The target is a ferredoxin from Bacillaceae.

Target sequence: MALYTWINQETCIACGVCGATAPSIYDYDDEGIAFSLLGDNKGTEEVPFKYVEDVIDAQEGCPTESVKIRWEQTE

Starting nanobody, numbered sequentially like the target: QVQLVESGGGLVQAGGSLRLSCAASGFTVRDAYSYWYRQAPGKEREWVAAISPDRGEIEYADSVKGRFTISRDNAKNTVYLQMNSLKPEDTAVYYCYVIIYRRYWGQGTQVTVSA

Modelled complex:
Amino acid sequence: MALYTWINQETCIACGVCGATAPSIYDYDDEGIAFSLLGDNKGTEEVPFKYVEDVIDAQEGCPTESVKIRWEQTE
Amino acid sequence: QVQLVESGGGLVQAGGSLRLSCAASGFTVRDAYSYWYRQAPGKEREWVAAISPDRGEIEYADSVKGRFTISRDNAKNTVYLQMNSLKPEDTAVYYCYVIIYRRYWGQGTQVTVSA
Repeated sequence: MALYTWINQETCIACGVCGATAPSIYDYDDEGIAFSLLGDNKGTEEVPFKYVEDVIDAQEGCPTESVKIRWEQTE
Repeated sequence: QVQLVESGGGLVQAGGSLRLSCAASGFTVRDAYSYWYRQAPGKEREWVAAISPDRGEIEYADSVKGRFTISRDNAKNTVYLQMNSLKPEDTAVYYCYVIIYRRYWGQGTQVTVSA
């Protein structure tokens, strides 16, 4: 099973939570809107094992639910 | 319903060994991110070891590397922590923790290492 993540940039309010929680996964554009570095925010690159908890923390902590995750089962 | 049941804790002298078991039900351990955490009295819960789904990529905290081994037995649906060369500072409640869509914690098992 693998975890994927991206930011819905239409709902992001630039709160800063996701980049503080998972700084290796999320960054901010010039306007302070978050995006995932993984797969150019398209949700196509697997989250490295070491960051899985941080991504879930960021998803749970996002006030607008703009941090998205998807689980993919193998097989 | 997801359940995690830890066992194997106890009292052991320094230099001794214990094996902790985390018997899982309600999901297949092969599909989960599985972890061991520990918490000593008055301290924050700290990560000890982790094993990833499928491929079984393994990581350890520096304080236990070379002494502890995490493993998974998919046939028994169980995660293990083999603890060797135990030290008094390893004394803590040890928790099984998994991520399978959501976070799940076990009840904990006490490990006490006497000098």

All structures and outcomes here come from computed predictions, not from measurements of binding.

The first variant carries Y97→H in the binder's CDR3. The starting design has no reliable docked position, so the contacts of Y97 are unknown. The mutation is predicted to be helpful, and this variant becomes the running best. The binder now settles on the target, with H97 hydrogen-bonded to target E53. A compact polar ring plausibly suits this acidic helix residue, though the one bond may not explain the whole gain.

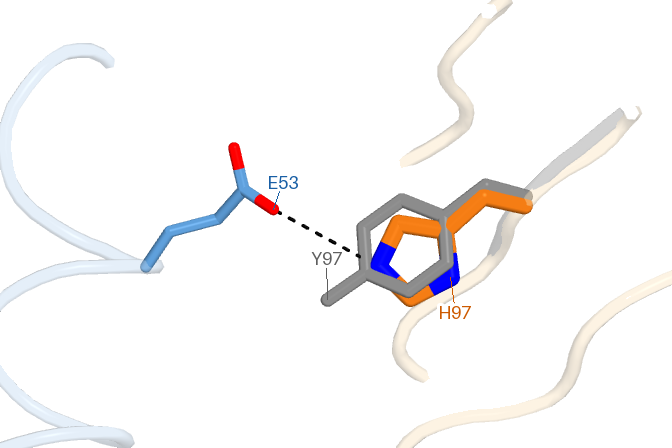
Y97→H beside target E53, with the old side chain gray, the new one orange and target residues blue. In every panel, a dashed line is a polar contact in that particular model; the discussion ignores those that don't recur across predictions.

The next variant combines Y33→M, E59→Y and I99→M. In CDR1, Y33 rests against target F49, V52 and W71, while E59 in CDR2 meets F49 and I99 in CDR3 meets W71. Together the mutations are predicted to be very harmful. No dependable complex emerges. Reshaping several contacts on one hydrophobic patch may spoil the fit, but no single mutation can be blamed.

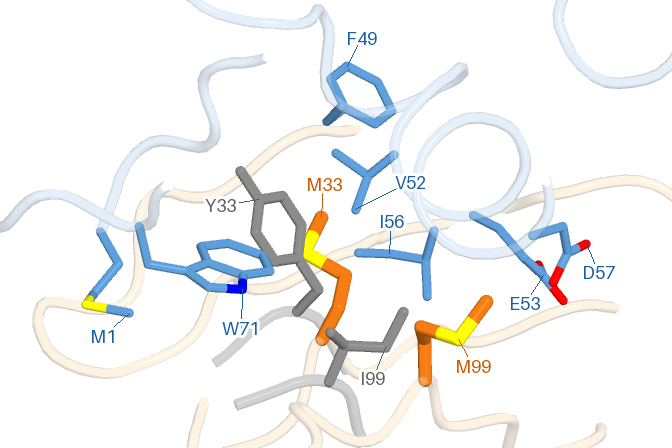
Y33→M and I99→M with target M1, F49, V52, E53, I56, D57 and W71.

Y33→A, Y35→F, S52→R and H97→D come together. Y33 covers the target's hydrophobic patch, Y35 lies against target E53, S52 touches target F49, and H97 bonds to E53. The set is predicted to be strongly harmful, and the binder's placement becomes uncertain. Alanine removes most of an aromatic contact and aspartate would put a negative charge beside E53, so either could contribute.

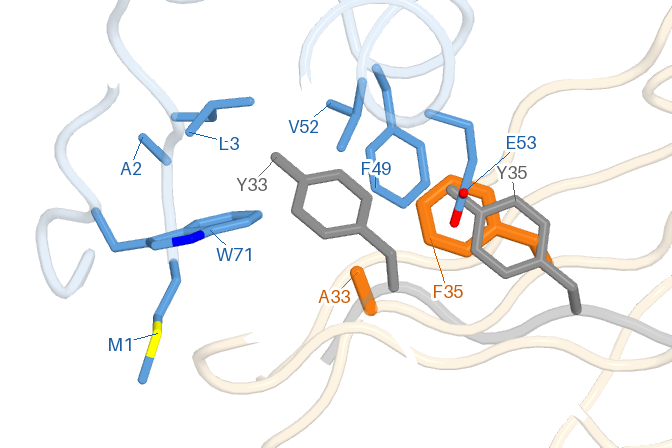
Y33→A and Y35→F with target M1, A2, L3, F49, V52, E53 and W71.

Y101→I changes a single CDR3 residue, one that leans on target M1 and W71. This is predicted to be very harmful. With no trustworthy docking there are no new contacts to inspect. Isoleucine is hydrophobic but short and branched near the backbone, so it may lack the reach or shape this spot needs.

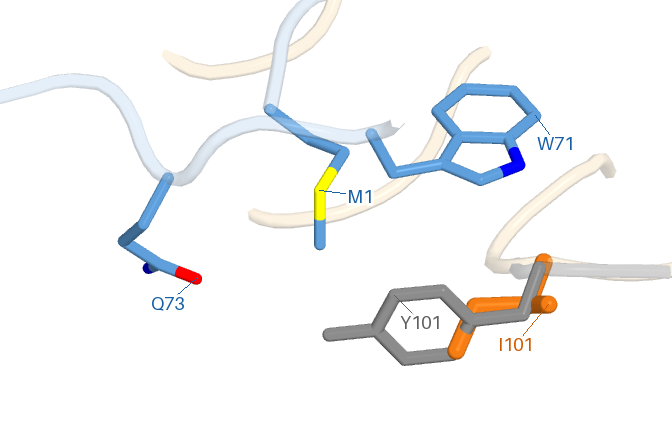
Y101→I with target M1, W71 and Q73.

Another variant makes Y35→S, S52→V, E57→Y and Y101→L. Binder Y35 contacts target E53, S52 and E57 both contact target F49, and Y101 contacts target M1 and W71. The combination is predicted to be severely harmful, leaving the complex unresolved. Leucine may share isoleucine's limited reach at 101, but the lost ring at 35 and the added bulk around F49 are also candidates.

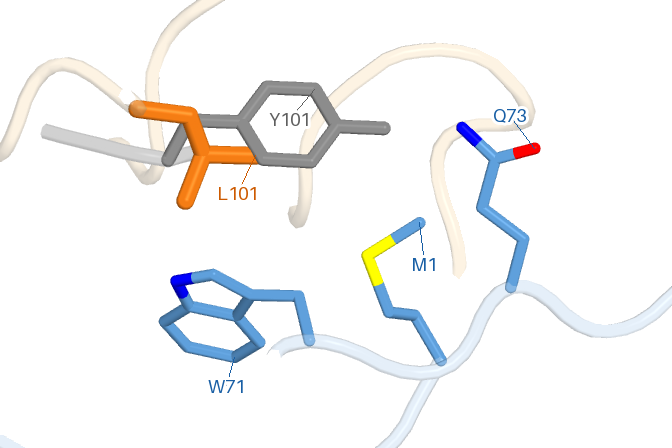
Y101→L with target M1, W71 and Q73.

I51→E, S52→V and H97→N alter two CDR2 residues and one in CDR3. I51 only grazes target F49, S52 sits against it, and H97 bonds to target E53. These mutations are predicted to be highly harmful, and no clear binding position remains. Position 51 usually faces a nanobody's core, where a charge would be costly, and the shorter asparagine may not reach E53. The effects cannot be separated.

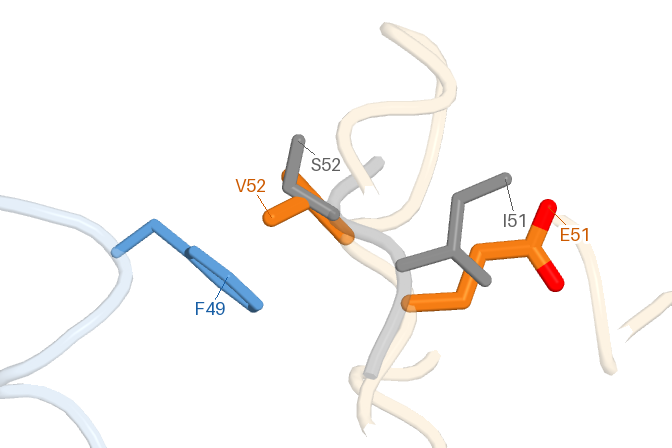
S52→V and I51→E with target F49.

D31→N, Y33→W, A50→F and Y101→I are tried as a group. D31 brushes target M1 and Q73, Y33 lies on target F49, V52 and W71, A50 touches F49, and Y101 touches M1 and W71. The group is predicted to be very harmful, with no credible docking. Y101→I does as much on its own, so little can be learned about the other mutations.

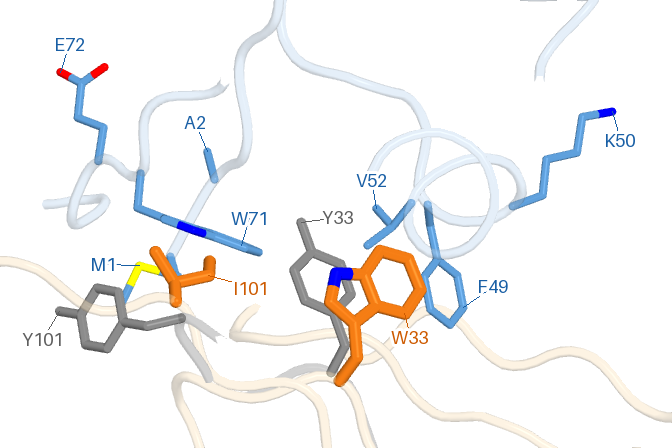
Y33→W and Y101→I, with the variant laid onto the earlier design's pose, beside target M1, A2, F49, K50, V52, W71 and E72.

The following variant has R30→Y, D54→G and Y101→M. R30 has no lasting contact with the target, D54 hydrogen-bonds to target T74 and the backbone of target M1, and Y101 lies against M1 and W71. The result is predicted to be harmless but no improvement, so the running best stays.

Y30 rests on target E75 and bonds to its backbone, G54 only skims T74, and M101 keeps the W71 contact. Binder D31 gains bonds to target M1 and Q73, and Y33 reaches target A2. However, binder Y35 and Y37 lose target E53, and binder P53 loses M1. Gains and losses appear to cancel. Long, unbranched methionine seems to stand in for tyrosine where isoleucine cannot.

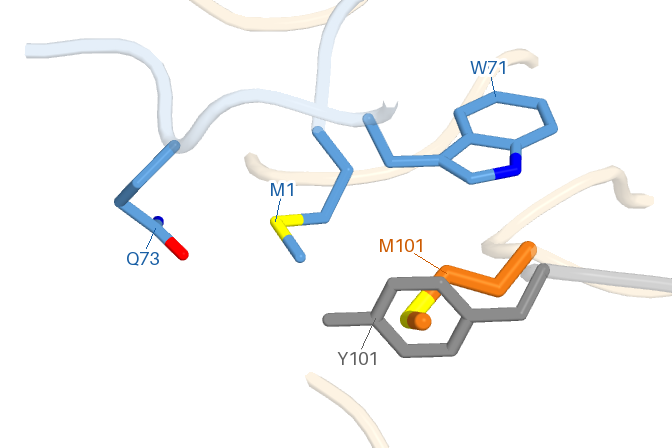
Y101→M with target M1, W71 and Q73.

D31→E and H97→Y are next paired with D54→G and Y101→M. In the running best, D31 lightly touches target M1 and Q73, D54 bonds to M1 and T74, H97 bonds to E53, and Y101 meets M1 and W71. This too is predicted to be harmless, without a gain, and it is not carried forward.

The longer E31 bonds to the target's M1 backbone and T74 and lies against Q73, perhaps making up for the bonds G54 cannot form. M101 touches both M1 and W71. Y97 bonds to E53, so histidine is not the only ring that can serve there. Binder Y33 gains a bond to the backbone of target L3 and I100 reaches M1, but Y35 and Y37 again lose E53.

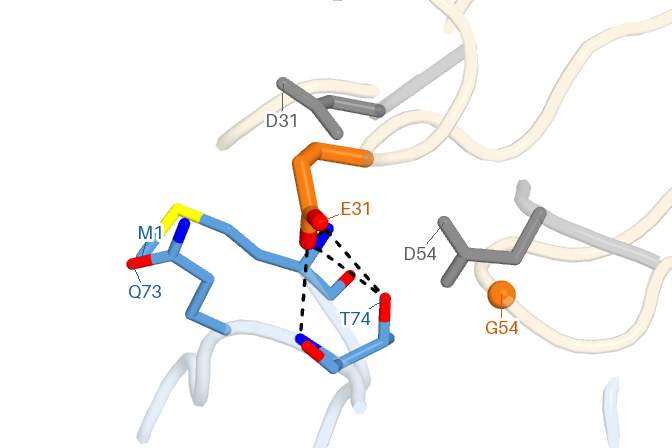
D31→E and D54→G with target M1, Q73 and T74.

D31→N, A50→G, S52→Y and I58→Q form the next variant. D31 is at the edge of target M1 and Q73, A50 and S52 press on target F49, and I58 just reaches it. The mutations are predicted to be harmful, and the binder can no longer be placed reliably. Removing alanine's methyl group while swapping a small serine for a large ring may distort the seat for F49, though neither change is tested alone.

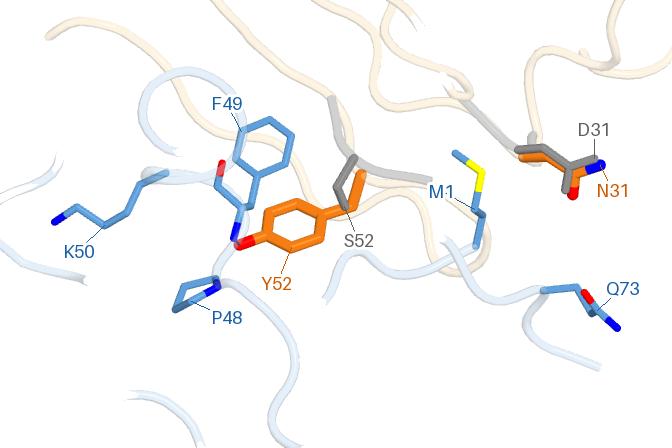
S52→Y and D31→N with target M1, P48, F49, K50 and Q73.

D31→Q and P53→V accompany D54→G and Y101→M in another variant. D31 has only faint contact with target M1 and Q73, P53 rests on M1, D54 bonds to M1 and T74, and Y101 sits against M1 and W71. This set is predicted to be helpful, and all four mutations enter the running best.

Q31 bonds backbone to backbone with target M1 and also bonds to T74. Binder V53 nestles against target A2 and T74, G54 skims T74 and E75, and M101 retains M1 and W71. Binder R30 and Y33 gain bonds to the backbones of target E75 and L3 respectively, while Y35 loses target E53. Both earlier variants with G54 and M101 only break even, which hints that Q31 or V53 improves the grip on the target's neighboring chain ends.

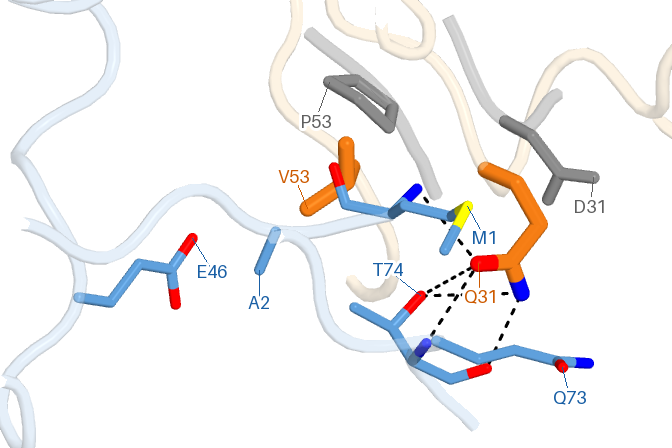
D31→Q and P53→V with target M1, A2, E46, Q73 and T74.

I99→M is tested alone. The isoleucine sits among target V52, E53, I56 and W71. The mutation is predicted to be harmful. M99 keeps V52, I56 and W71 but leaves E53, and new contacts from binder Y33 to target E46 and from binder R103 to E53 do not compensate. A stiffer, branched side chain probably fills this space better, the reverse of the preference at 101.

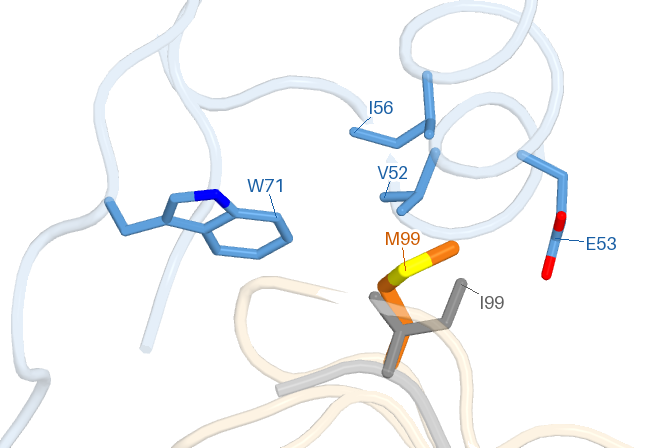
I99→M with target V52, E53, I56 and W71.

Y33→W replaces a tyrosine that touches target A2, L3, F49, V52 and W71 and bonds to the L3 backbone. On its own, it is predicted to be very harmful. The complex loses its defined arrangement. Tryptophan is probably too large for this enclosed site, and it lacks tyrosine's hydroxyl.

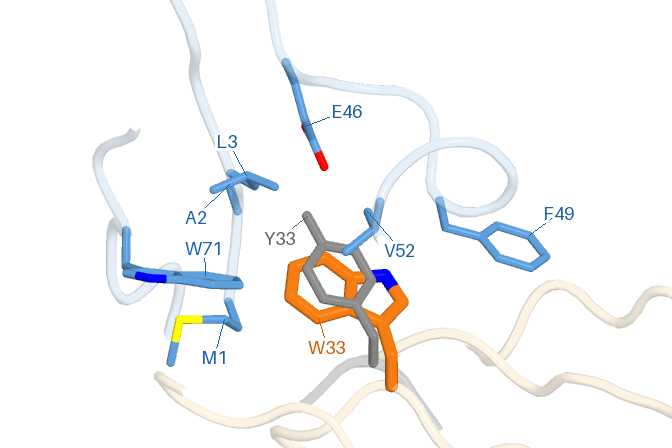
Y33→W with target M1, A2, L3, E46, F49, V52 and W71.

Q31→T, S52→F, E57→W and E59→L are made together. Q31 bonds to target M1 and T74, and the three CDR2 residues all border target F49. The variant is predicted to be strongly harmful and yields no convincing complex. Threonine may be too short to reach T74, and two new rings may crowd F49. So far, every variant that enlarges binder S52 fares poorly, though always alongside other mutations.

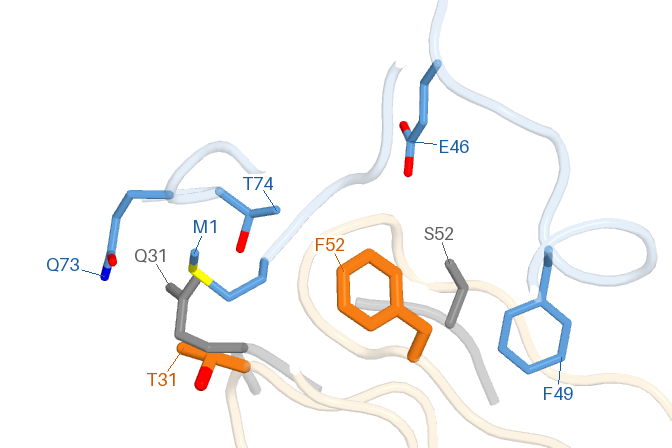
Q31→T and S52→F with target M1, E46, F49, Q73 and T74.

The next mutations are Q31→E, Y33→F and H97→Y. Q31 links target M1 and T74, Y33 fills the hydrophobic patch and bonds to the backbone of target L3, and H97 bonds to target E53. They are predicted to be very harmful as a set, and docking becomes unreliable. E31 and Y97 are tolerated together in an earlier variant, so suspicion falls on the missing hydroxyl at 33. The surrounding sequence differs, however, so this remains an inference.

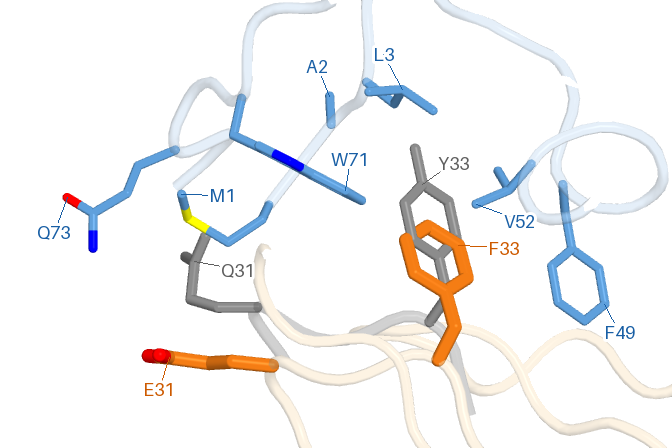
Y33→F and Q31→E with target M1, A2, L3, F49, V52, W71 and Q73.

R30→Y, I58→L and E59→M follow. R30 bonds to the backbone of target E75, I58 grazes target F49, and E59 lies against F49. The combination is predicted to be helpful and becomes the running best.

Y30 keeps the backbone bond and adds contact with target T74 and E75. M59 spans target F49 and K50, L58 has no persistent target contact, and binder Y35 regains target E53. Methionine plausibly suits an aromatic ring and the carbon chain of lysine better than glutamate does. Y30 may also contribute, although it appears earlier in a variant with no net gain.

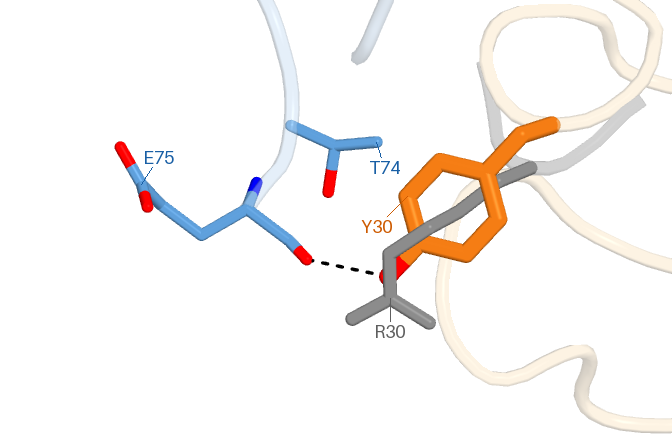
R30→Y with target T74 and E75.

R103→S changes a CDR3 arginine that forms salt bridges with target E53, D57 and E60, bonds to the E53 backbone and rests on target I56. The mutation is predicted to be very harmful. S103 retains only a faint touch on E60, and binder Y33 and V53 both lose target A2. A short, neutral side chain cannot bridge the acidic face of this helix, and losing that anchor seems to loosen distant contacts too.

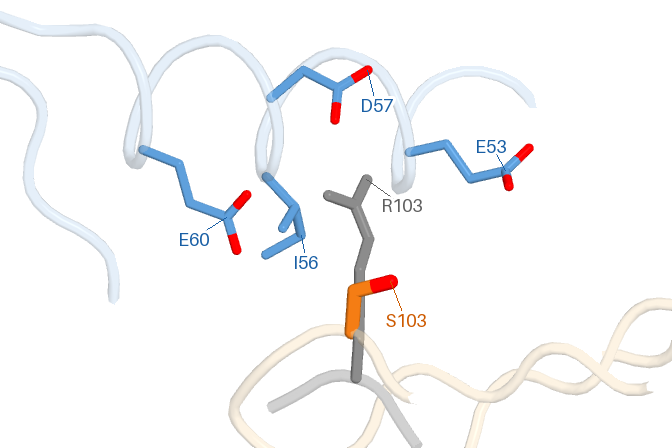
R103→S with target E53, I56, D57 and E60.

The best design overall carries R30→Y, D31→Q, P53→V, D54→G, I58→L, E59→M, Y97→H and Y101→M. It is predicted to be far better than the start, with a confidently modelled interface.

Final sequence: QVQLVESGGGLVQAGGSLRLSCAASGFTVYQAYSYWYRQAPGKEREWVAAISVGRGELMYADSVKGRFTISRDNAKNTVYLQMNSLKPEDTAVYYCHVIIMRRYWGQGTQVTVSA

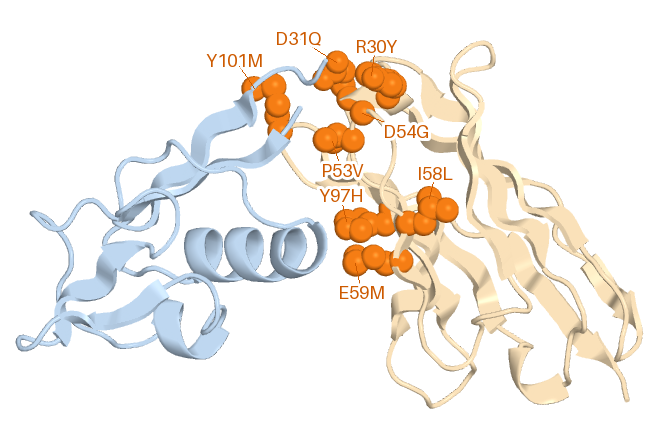
The whole final complex, with the target pale blue, the binder pale orange and side chains that differ from the start as orange spheres.

The predictions favor a binder that covers the target's hydrophobic patch and pairs with its acidic helix. On the patch of L3, F49, V52 and W71, they favor tyrosine at binder position 33, branched isoleucine at 99, and a long side chain, methionine or tyrosine, at 101. Around target F49, the best design keeps small residues at 50 and 52, with E57 and M59 alongside. On the helix, the predictions favor arginine at 103 for E53, D57 and E60, with H97 and framework Y37 hydrogen-bonding to E53 and Y35 lying against it. At the target's chain ends, they favor the combination of Y30, a long polar Q31 and a compact V53.

The clearest things to avoid, each predicted to be harmful alone, are tryptophan at 33, isoleucine at 101, serine at 103 and, less severely, methionine at 99. Other replacements of Y33, extra bulk at 50, 52 or 57, and aspartate or asparagine at 97 also look unfavorable, but that evidence comes only from combined mutations.